Residue swaps in a nanobody designed against a Mesorhizobium soli aminotransferase

The target was the aminotransferase class I/class II large domain-containing protein from Mesorhizobium soli.

Target sequence: MLGQRVATLALQQEKRAYIVARNRALLARNVERLSAWIEAHTPMFHWIAPQAGAMAFLRYNLPIPSEELSRRLRETQSVFVVAGSWFGLDGHLRLGIGGDPDHFAEALRRIELFLAQEFSERA

Starting nanobody, numbered sequentially rather than by an antibody scheme: QVQLQESGGGLVQPGGSLRLSCAASGSIISRYNVGWYRQPPGKQREWVATILTNGMTGYADSVKGRFAISRDNAKNTVYLQMNDLKPEDTAVYYCNAYTSYSQSWGQGTQVTVSS

This is the structural model for those sequences.
Amino acid sequence: MLGQRVATLALQQEKRAYIVARNRALLARNVERLSAWIEAHTPMFHWIAPQAGAMAFLRYNLPIPSEELSRRLRETQSVFVVAGSWFGLDGHLRLGIGGDPDHFAEALRRIELFLAQEFSERA
Amino acid sequence: QVQLQESGGGLVQPGGSLRLSCAASGSIISRYNVGWYRQPPGKQREWVATILTNGMTGYADSVKGRFAISRDNAKNTVYLQMNDLKPEDTAVYYCNAYTSYSQSWGQGTQVTVSS
Repeated sequence: MLGQRVATLALQQEKRAYIVARNRALLARNVERLSAWIEAHTPMFHWIAPQAGAMAFLRYNLPIPSEELSRRLRETQSVFVVAGSWFGLDGHLRLGIGGDPDHFAEALRRIELFLAQEFSERA
Repeated sequence: QVQLQESGGGLVQPGGSLRLSCAASGSIISRYNVGWYRQPPGKQREWVATILTNGMTGYADSVKGRFAISRDNAKNTVYLQMNDLKPEDTAVYYCNAYTSYSQSWGQGTQVTVSS
């Protein structure tokens, strides 16, 4: 009885350690991709360094409030971001960056498409 | 901190035009992004238009093509030109000047569109 409970706890701890390491690797890839993406879109977007979790805070320089930007991204591109007005900072978005890197890369491509359609500097 | 005063509201017939003014004091308006919002009777406040410090403009779908936002730095004022007004444009109109760190609101000006 006790020996099985100890082995079960050890296996659970091993599984948690594997999940944590994998999640950190996914996050690192997404952070690298997002950083390059922001640099390519200066001065339209600015990075606010993340301090916790799998979230990134972006300031944007677009003539649209964050609630409307979030709504349009969701409705036209199926991209889900949190409007900065929800956390008291309009002109900002919060992005989840802890997920699958291919899905995150696709989300960034869809944001680029949206920007080209709505805020193109070239007609 | 910037202080804002809206003016130019009033009663107008459908199809008419009004120009709203958002006059700034206490700071230079060109340092701020400026938005117009409106609150129709019994409804929540909704975004109308925004002009950025770099001059880029954006509009809500319901007003695109009829309204134009502009800035006159010499008069320290942002304008909302409203053309082809409709009864659904009836609202209190507010201007908002903001940066990444702060925002200020005006007290509002009433626009009423009725026959």

All structures and outcomes were computed predictions, with nothing measured in a laboratory.

Round 1. The starting design, as the first template, received I28→S in CDR1 and S100→E in CDR3. Binder I28 had no stable contact with the target, and S100 only grazed target R59, L89 and H92. Given these swaps, the variant was expected to surpass the template in binding. Binder S28 also lacked stable contacts, but E100 lay against target R59 and formed a salt bridge with it, and binder K64 was no longer near the similarly charged target R72. The longer reach of glutamate plausibly helped, although neither swap was tested alone. Both were carried forward in the new template.

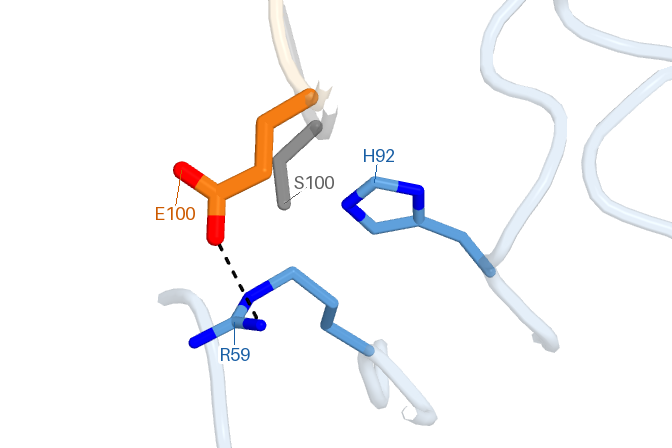
S100→E beside target R59 and H92, with the old side chain in gray, the new one in orange and target residues in blue. Each close-up shows one of several predicted models, with close polar atoms joined by dashes; the discussion ignores those that don't recur across predictions.

Round 2. L52→D in CDR2 was paired with E100→S. Binder L52 had rested against N61, L62 and P63 in a target loop, and E100 had bridged to target R59. Applied to the template, the pair was predicted to disfavor binding strongly. No reliable complex emerged, so new contacts could not be assigned. Partly burying a charge against the loop and shortening the side chain that reached target R59 may both have been costly.

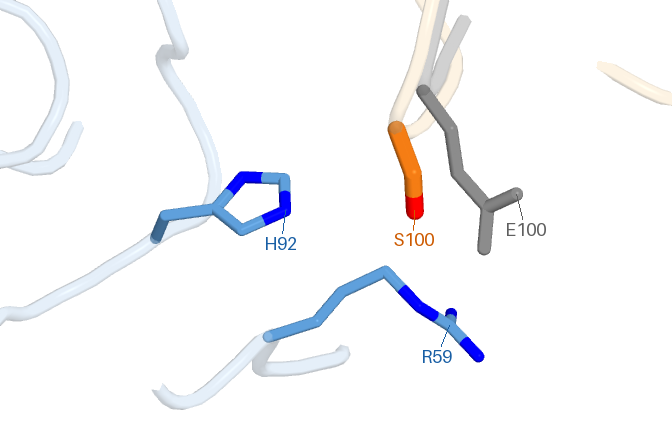
E100→S, shown with target R59 and H92.

Round 3. L52→G and Y59→S changed the leucine on target N61, L62 and P63 and a tyrosine linked to target R72 by a backbone hydrogen bond. Against the target, the swaps made for a worse predicted binder. Binder G52 only brushed target P63, while S59 kept the hydrogen bond, which needed no particular side chain. Lost packing at binder position 52 was therefore the likelier cause.

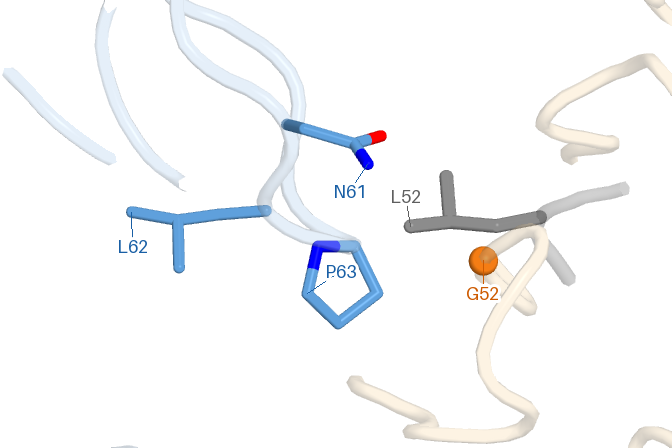
L52→G beside target N61, L62 and P63.

Round 4. L52→M was combined with G58→L. Binder L52 had covered the target loop from N61 to P63, whereas G58 had made only slight contact with target P63. Modelling indicated that the pair greatly weakened the interface, and it gave no dependable bound arrangement. Methionine is hydrophobic and close to leucine in size, so the bulk added in place of glycine seemed the more disruptive change, though the effects were not separated.

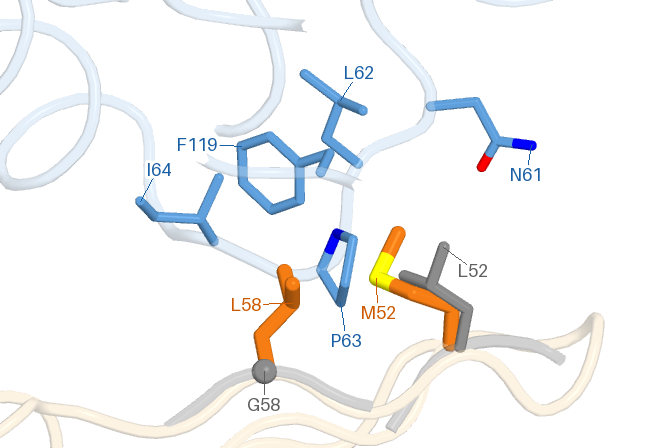
L52→M and G58→L laid onto the template's pose, with target N61, L62, P63, I64 and F119.

Round 5. L52→V and G58→D again replaced the binder leucine on the target loop and the glycine at the edge of target P63. Compared with the template, the predicted binding outcome was a large loss. The nanobody could not be placed with confidence. Valine is shorter and branches nearer the backbone, so it may have fitted the loop poorly, while aspartate added volume and charge where there had been no side chain.

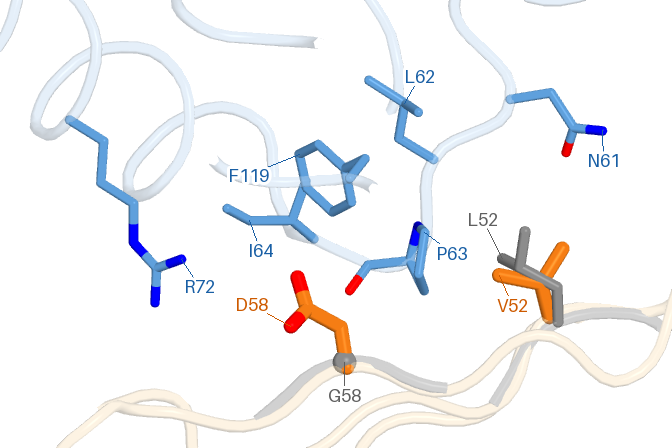
L52→V and G58→D laid onto the template's pose, with target N61 to I64, R72 and F119.

Round 6. M56→Q and T57→K altered adjacent CDR2 residues. Binder M56 had leaned on target P63, which T57 scarcely reached. With the template as the baseline, the swaps kept predicted affinity about level, and they were not retained. Binder Q56 still lay against target P63, and K57 remained peripheral. Glutamine, similar in length to methionine, probably offered the proline ring a comparable surface.

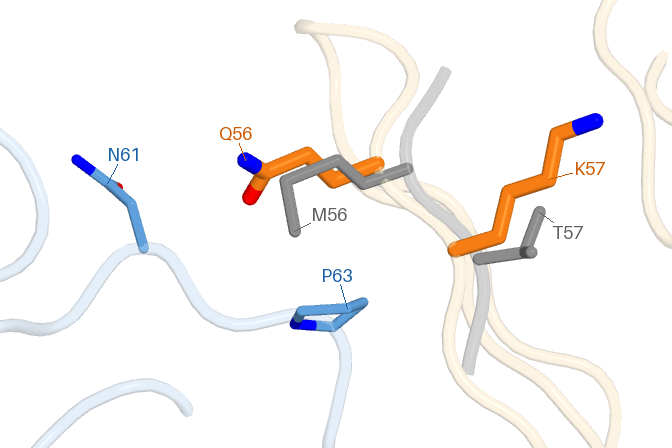
M56→Q and T57→K near target N61 and P63.

Round 7. T57→F accompanied E100→D. Binder T57 had grazed target P63, and E100 had both packed and paired its charge with target R59. Given these swaps, the variant was expected to fall short of the template in binding. Binder F57 stayed marginal, and D100 preserved the packing and the salt bridge despite its shorter side chain. The contacts did not explain the decline.

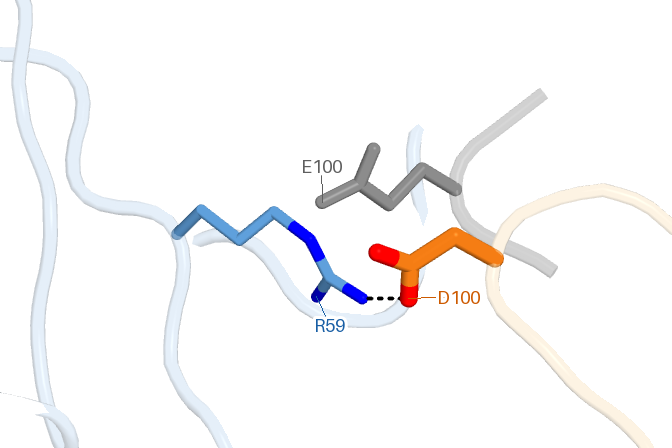
E100→D beside target R59.

Round 8. T50→D and T57→A replaced two binder threonines, the first seated against target P63 and the second only skimming it. Applied to the template, the swaps heavily disfavored binding in the prediction, leaving no credible complex. Aspartate at position 50 was the more plausible cause, since a carboxylate pressed against a nonpolar proline ring would lose water without gaining a partner. A contribution from alanine could not be excluded.

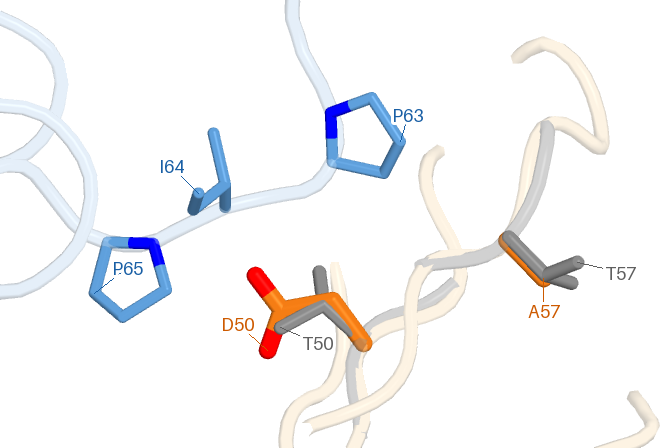
T50→D and T57→A laid onto the template's pose, with target P63, I64 and P65.

Round 9. E100→R and Y101→S were made in CDR3. Binder E100 had formed the salt bridge with target R59, and Y101 had no lasting contact. Against the target, the pair made for an essentially unchanged predicted binder, and the template was kept. Binder R100 lay along target R59 despite their shared positive charge, and S101 had no stable partner. This suggested that packing by a long side chain mattered more here than charge pairing, unless the serine swap masked a cost.

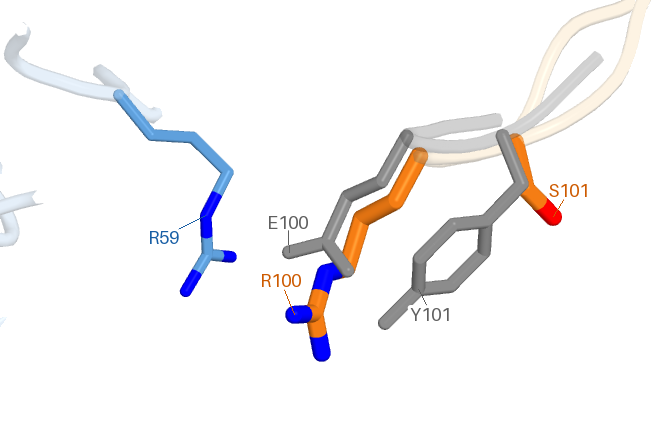
E100→R and Y101→S, shown with target R59.

Round 10. L52→W was introduced with T57→I. Binder L52 had fitted against target N61, L62 and P63, while T57 lay at the fringe of that proline. According to the model, the swaps severely weakened the interface, and no trustworthy pose remained. The large indole ring may not have fitted where leucine had. Position 57 seemed less likely to be responsible, having accepted lysine and phenylalanine without loss of the pose.

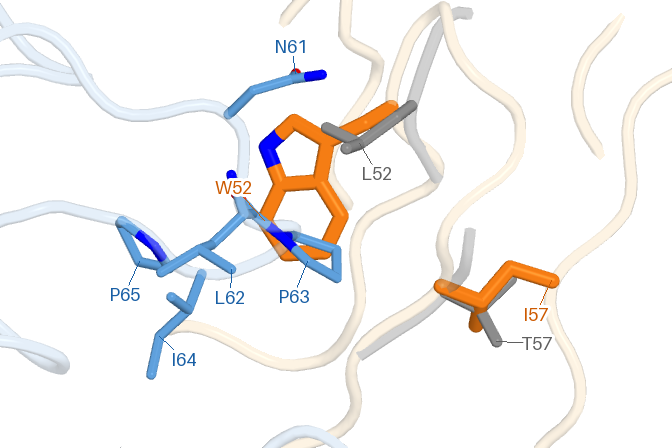
L52→W and T57→I laid onto the template's pose, with target N61 to P65.

Round 11. L52→P and G58→S changed the binder leucine lying along target N61 to P63 and the glycine that brushed target P63. Relative to the template, the computed binding outcome was a steep loss, with no secure placement of the nanobody. Proline removes a backbone hydrogen-bond donor, and serine allows fewer backbone conformations than glycine, so either could have distorted CDR2.

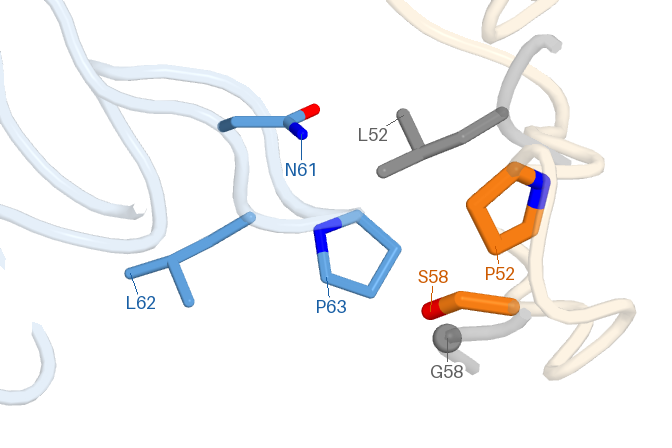
L52→P and G58→S with target N61, L62 and P63.

Round 12. T50→R was paired with N54→P. Binder T50 had sat against target P63, and N54 had lightly touched target N61. With the template as the baseline, the pair sharply lowered predicted affinity. The complex was too uncertain for contacts to be read. Arginine may have been too long and too polar for the space threonine occupied, and proline may have reshaped the CDR2 turn.

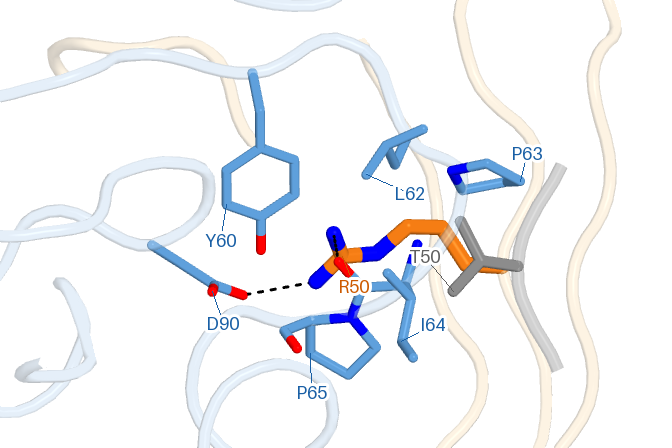
T50→R among target Y60, L62, P63, I64, P65 and D90.

Round 13. L52→A and G58→D replaced the binder leucine covering target N61 to P63 and the glycine just touching target P63. Given these swaps, the variant was expected to fall far short of the template in binding. No convincing pose was found. Because the pose had survived removal of the whole leucine side chain in round 3, aspartate at position 58 was the stronger suspect.

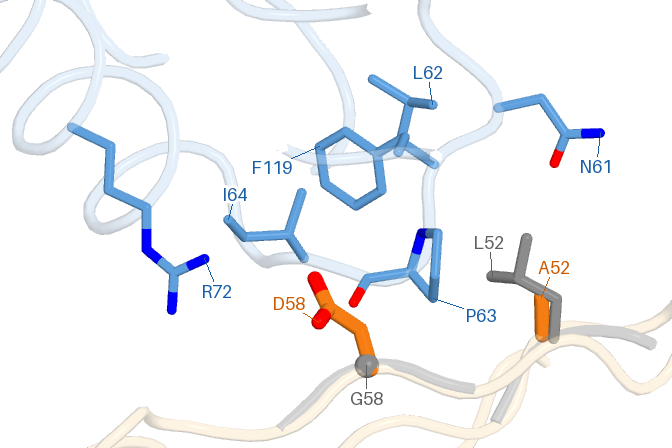
L52→A and G58→D laid onto the template's pose, with target N61 to I64, R72 and F119.

Round 14. L52→N was combined with N54→D. Binder L52 had made nonpolar contact with target N61, L62 and P63, and N54 had grazed target N61. Applied to the template, the pair was predicted to favor binding. Binder N52 hydrogen-bonded to the backbone of target N61 and packed against that residue and P63, while binder D54 remained marginal. Binder N33 and T53 also gained hydrogen bonds to target N61, and binder M56 reached target F119. Asparagine resembles leucine in shape but carries an amide, which probably helped organize this polar network, although its effect was not isolated. Both swaps entered the template.

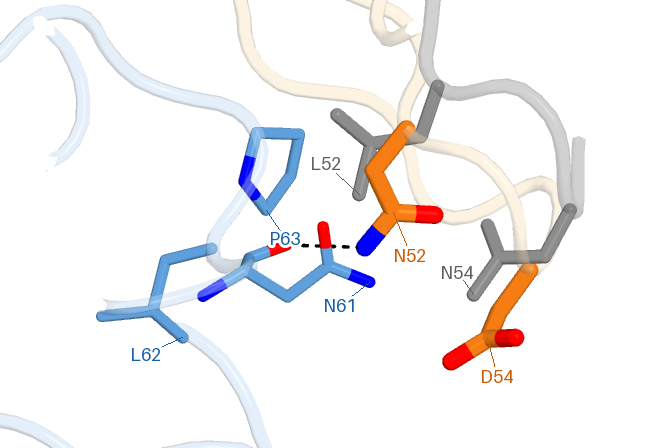
L52→N and N54→D beside target N61, L62 and P63.

Round 15. D54→G and Y59→D were made together. Binder D54 had scarcely touched target N61, and Y59 had held the backbone hydrogen bond to target R72. Against the target, the swaps made for a binder modelled as about unchanged, and they were not carried forward. Binder G54 had no stable contact, and D59 kept the backbone bond. Neither original side chain appeared essential, which pointed further toward N52 as the source of the preceding gain.

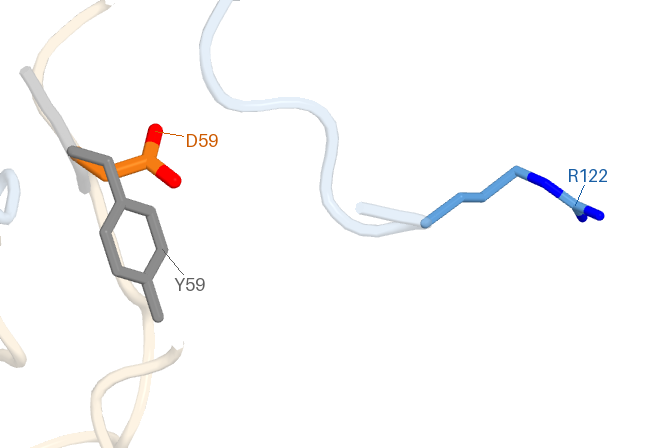
Y59→D, shown with target R122.

Round 16. T57→S and G58→Y altered neighboring binder residues that had each made only glancing contact with target P63. The model indicated a much weaker interface and yielded no reliable complex. Threonine to serine is a modest change, whereas tyrosine put an aromatic ring in place of a hydrogen atom. Crowding at position 58 was the likely explanation, suggesting that a residue with little contact could still need to be small.

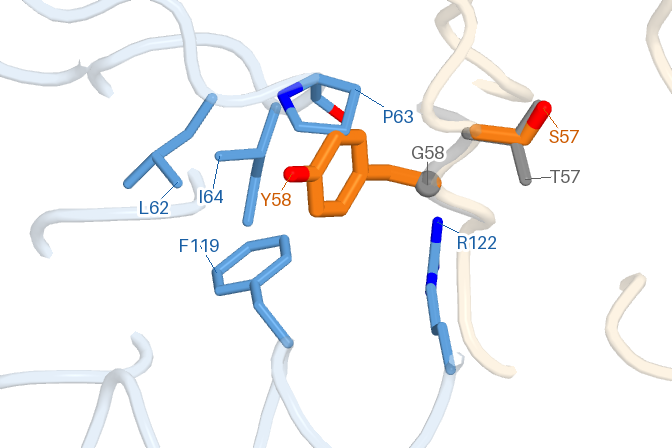
G58→Y and T57→S laid onto the template's pose, with target L62, P63, I64, F119 and R122.

Round 17. T50→I was paired with G58→L. Binder T50 had rested on target P63, and G58 had lain at its edge. With the template as the point of comparison, the predicted binding outcome was a major loss. The bound arrangement could not be resolved. Although hydrophobic groups generally suit a proline ring, the added bulk may have kept the target loop from settling against the nanobody. The share due to isoleucine was unknown.

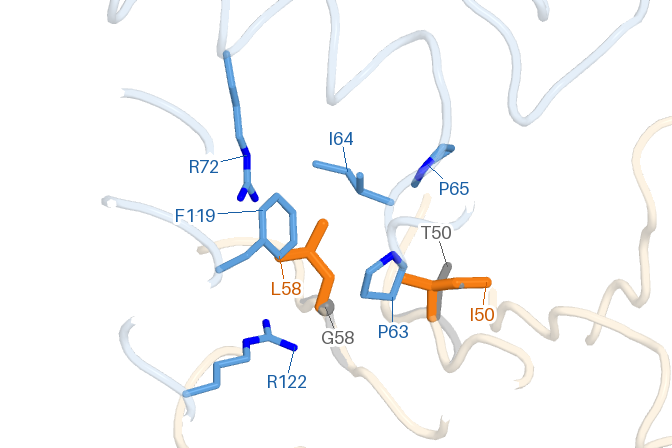
T50→I and G58→L laid onto the template's pose, with target P63, I64, P65, R72, F119 and R122.

Round 18. N52→L and E100→S restored two starting residues. Binder N52 had bonded to the backbone of target N61 and packed against target N61 and P63, while binder E100 had bridged to target R59. With the template as the baseline, the swaps greatly lowered expected affinity, and no dependable pose remained. Losing the amide and the reach to target R59 together was a plausible cause. The starting design had adopted a pose with both L52 and S100, however, so the retained S28 or D54 may also have mattered.

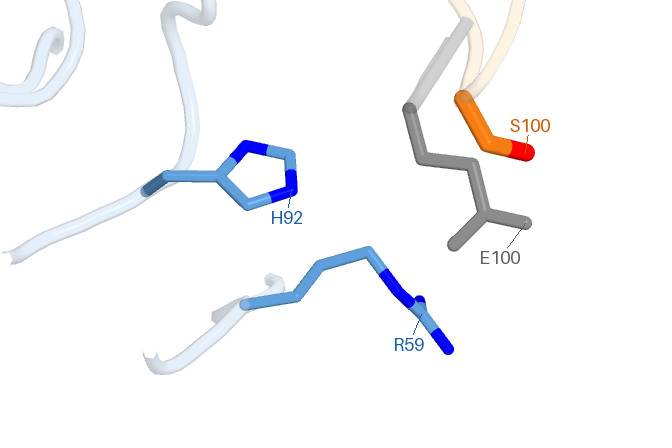
E100→S laid onto the template's pose, with target R59 and H92.

Round 19. Y98→Q and T99→D were made in CDR3. Binder Y98 had only brushed target L62 and I64, and T99 had no persistent contact. Given these swaps, the variant was expected to surpass the template in binding. Binder Q98 lay against target D90 and hydrogen-bonded to its backbone, while D99 found no stable partner. The flexible amide side chain probably added an anchor on another target loop, although an indirect effect of D99 remained possible. Both swaps were retained.

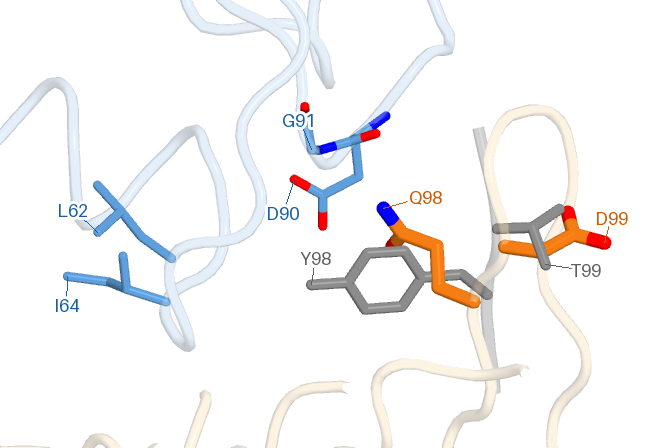
Y98→Q and T99→D with target L62, I64, D90 and G91.

The round 19 variant was the best design overall. It carried I28→S, L52→N, N54→D, Y98→Q, T99→D and S100→E, had a confidently modelled interface, and was predicted to bind far better than the starting nanobody.

Final sequence: QVQLQESGGGLVQPGGSLRLSCAASGSSISRYNVGWYRQPPGKQREWVATINTDGMTGYADSVKGRFAISRDNAKNTVYLQMNDLKPEDTAVYYCNAQDEYSQSWGQGTQVTVSS

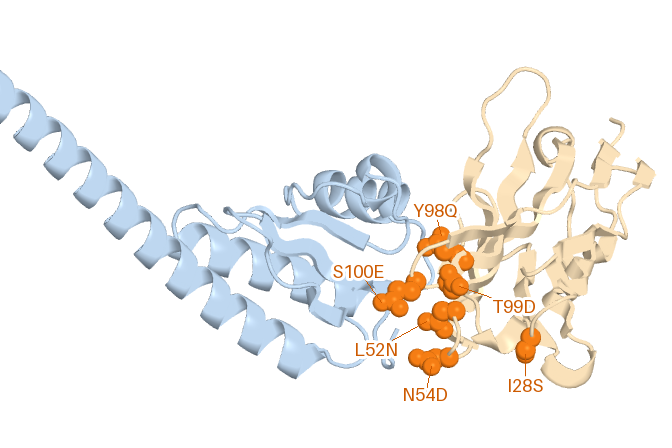
The whole final complex, with the target in pale blue, the binder in pale orange and side chains that differ from the start as orange spheres.

The predictions favored a binder that fitted closely around the target loop from N61 to P65 and offered hydrogen bonds to exposed loop backbone. Binder T50, N52 and M56 surrounded target P63, with M56 also reaching target F119. Small polar side chains at binder N33, N52 and T53 bonded to target N61, and the amide of binder Q98 engaged the backbone of target D90. In the binder framework, aromatic W47 covered target I64, P65 and E68, and acidic D61 paired with target R72, although neither was varied.

A long side chain appeared preferable at binder position 100, where it could lie against target R59. Its charge seemed secondary, since an arginine variant was predicted to bind about equally well and E100 kept only its packing in the final complex. Binder positions 54, 57 and 59 looked more permissive, as their contacts were slight or ran through the backbone.

The predictions argued against crowding or charging the binder surface that cradled target P63. Every variant that replaced binder T50 or G58 suffered a large predicted loss, and asparagine was the only replacement tried for L52 that accompanied a gain. Because all swaps came in pairs, these assignments remained inferences, but the favored pattern was threonine at binder position 50, glycine at 58, and neutral amides at 52 and 98.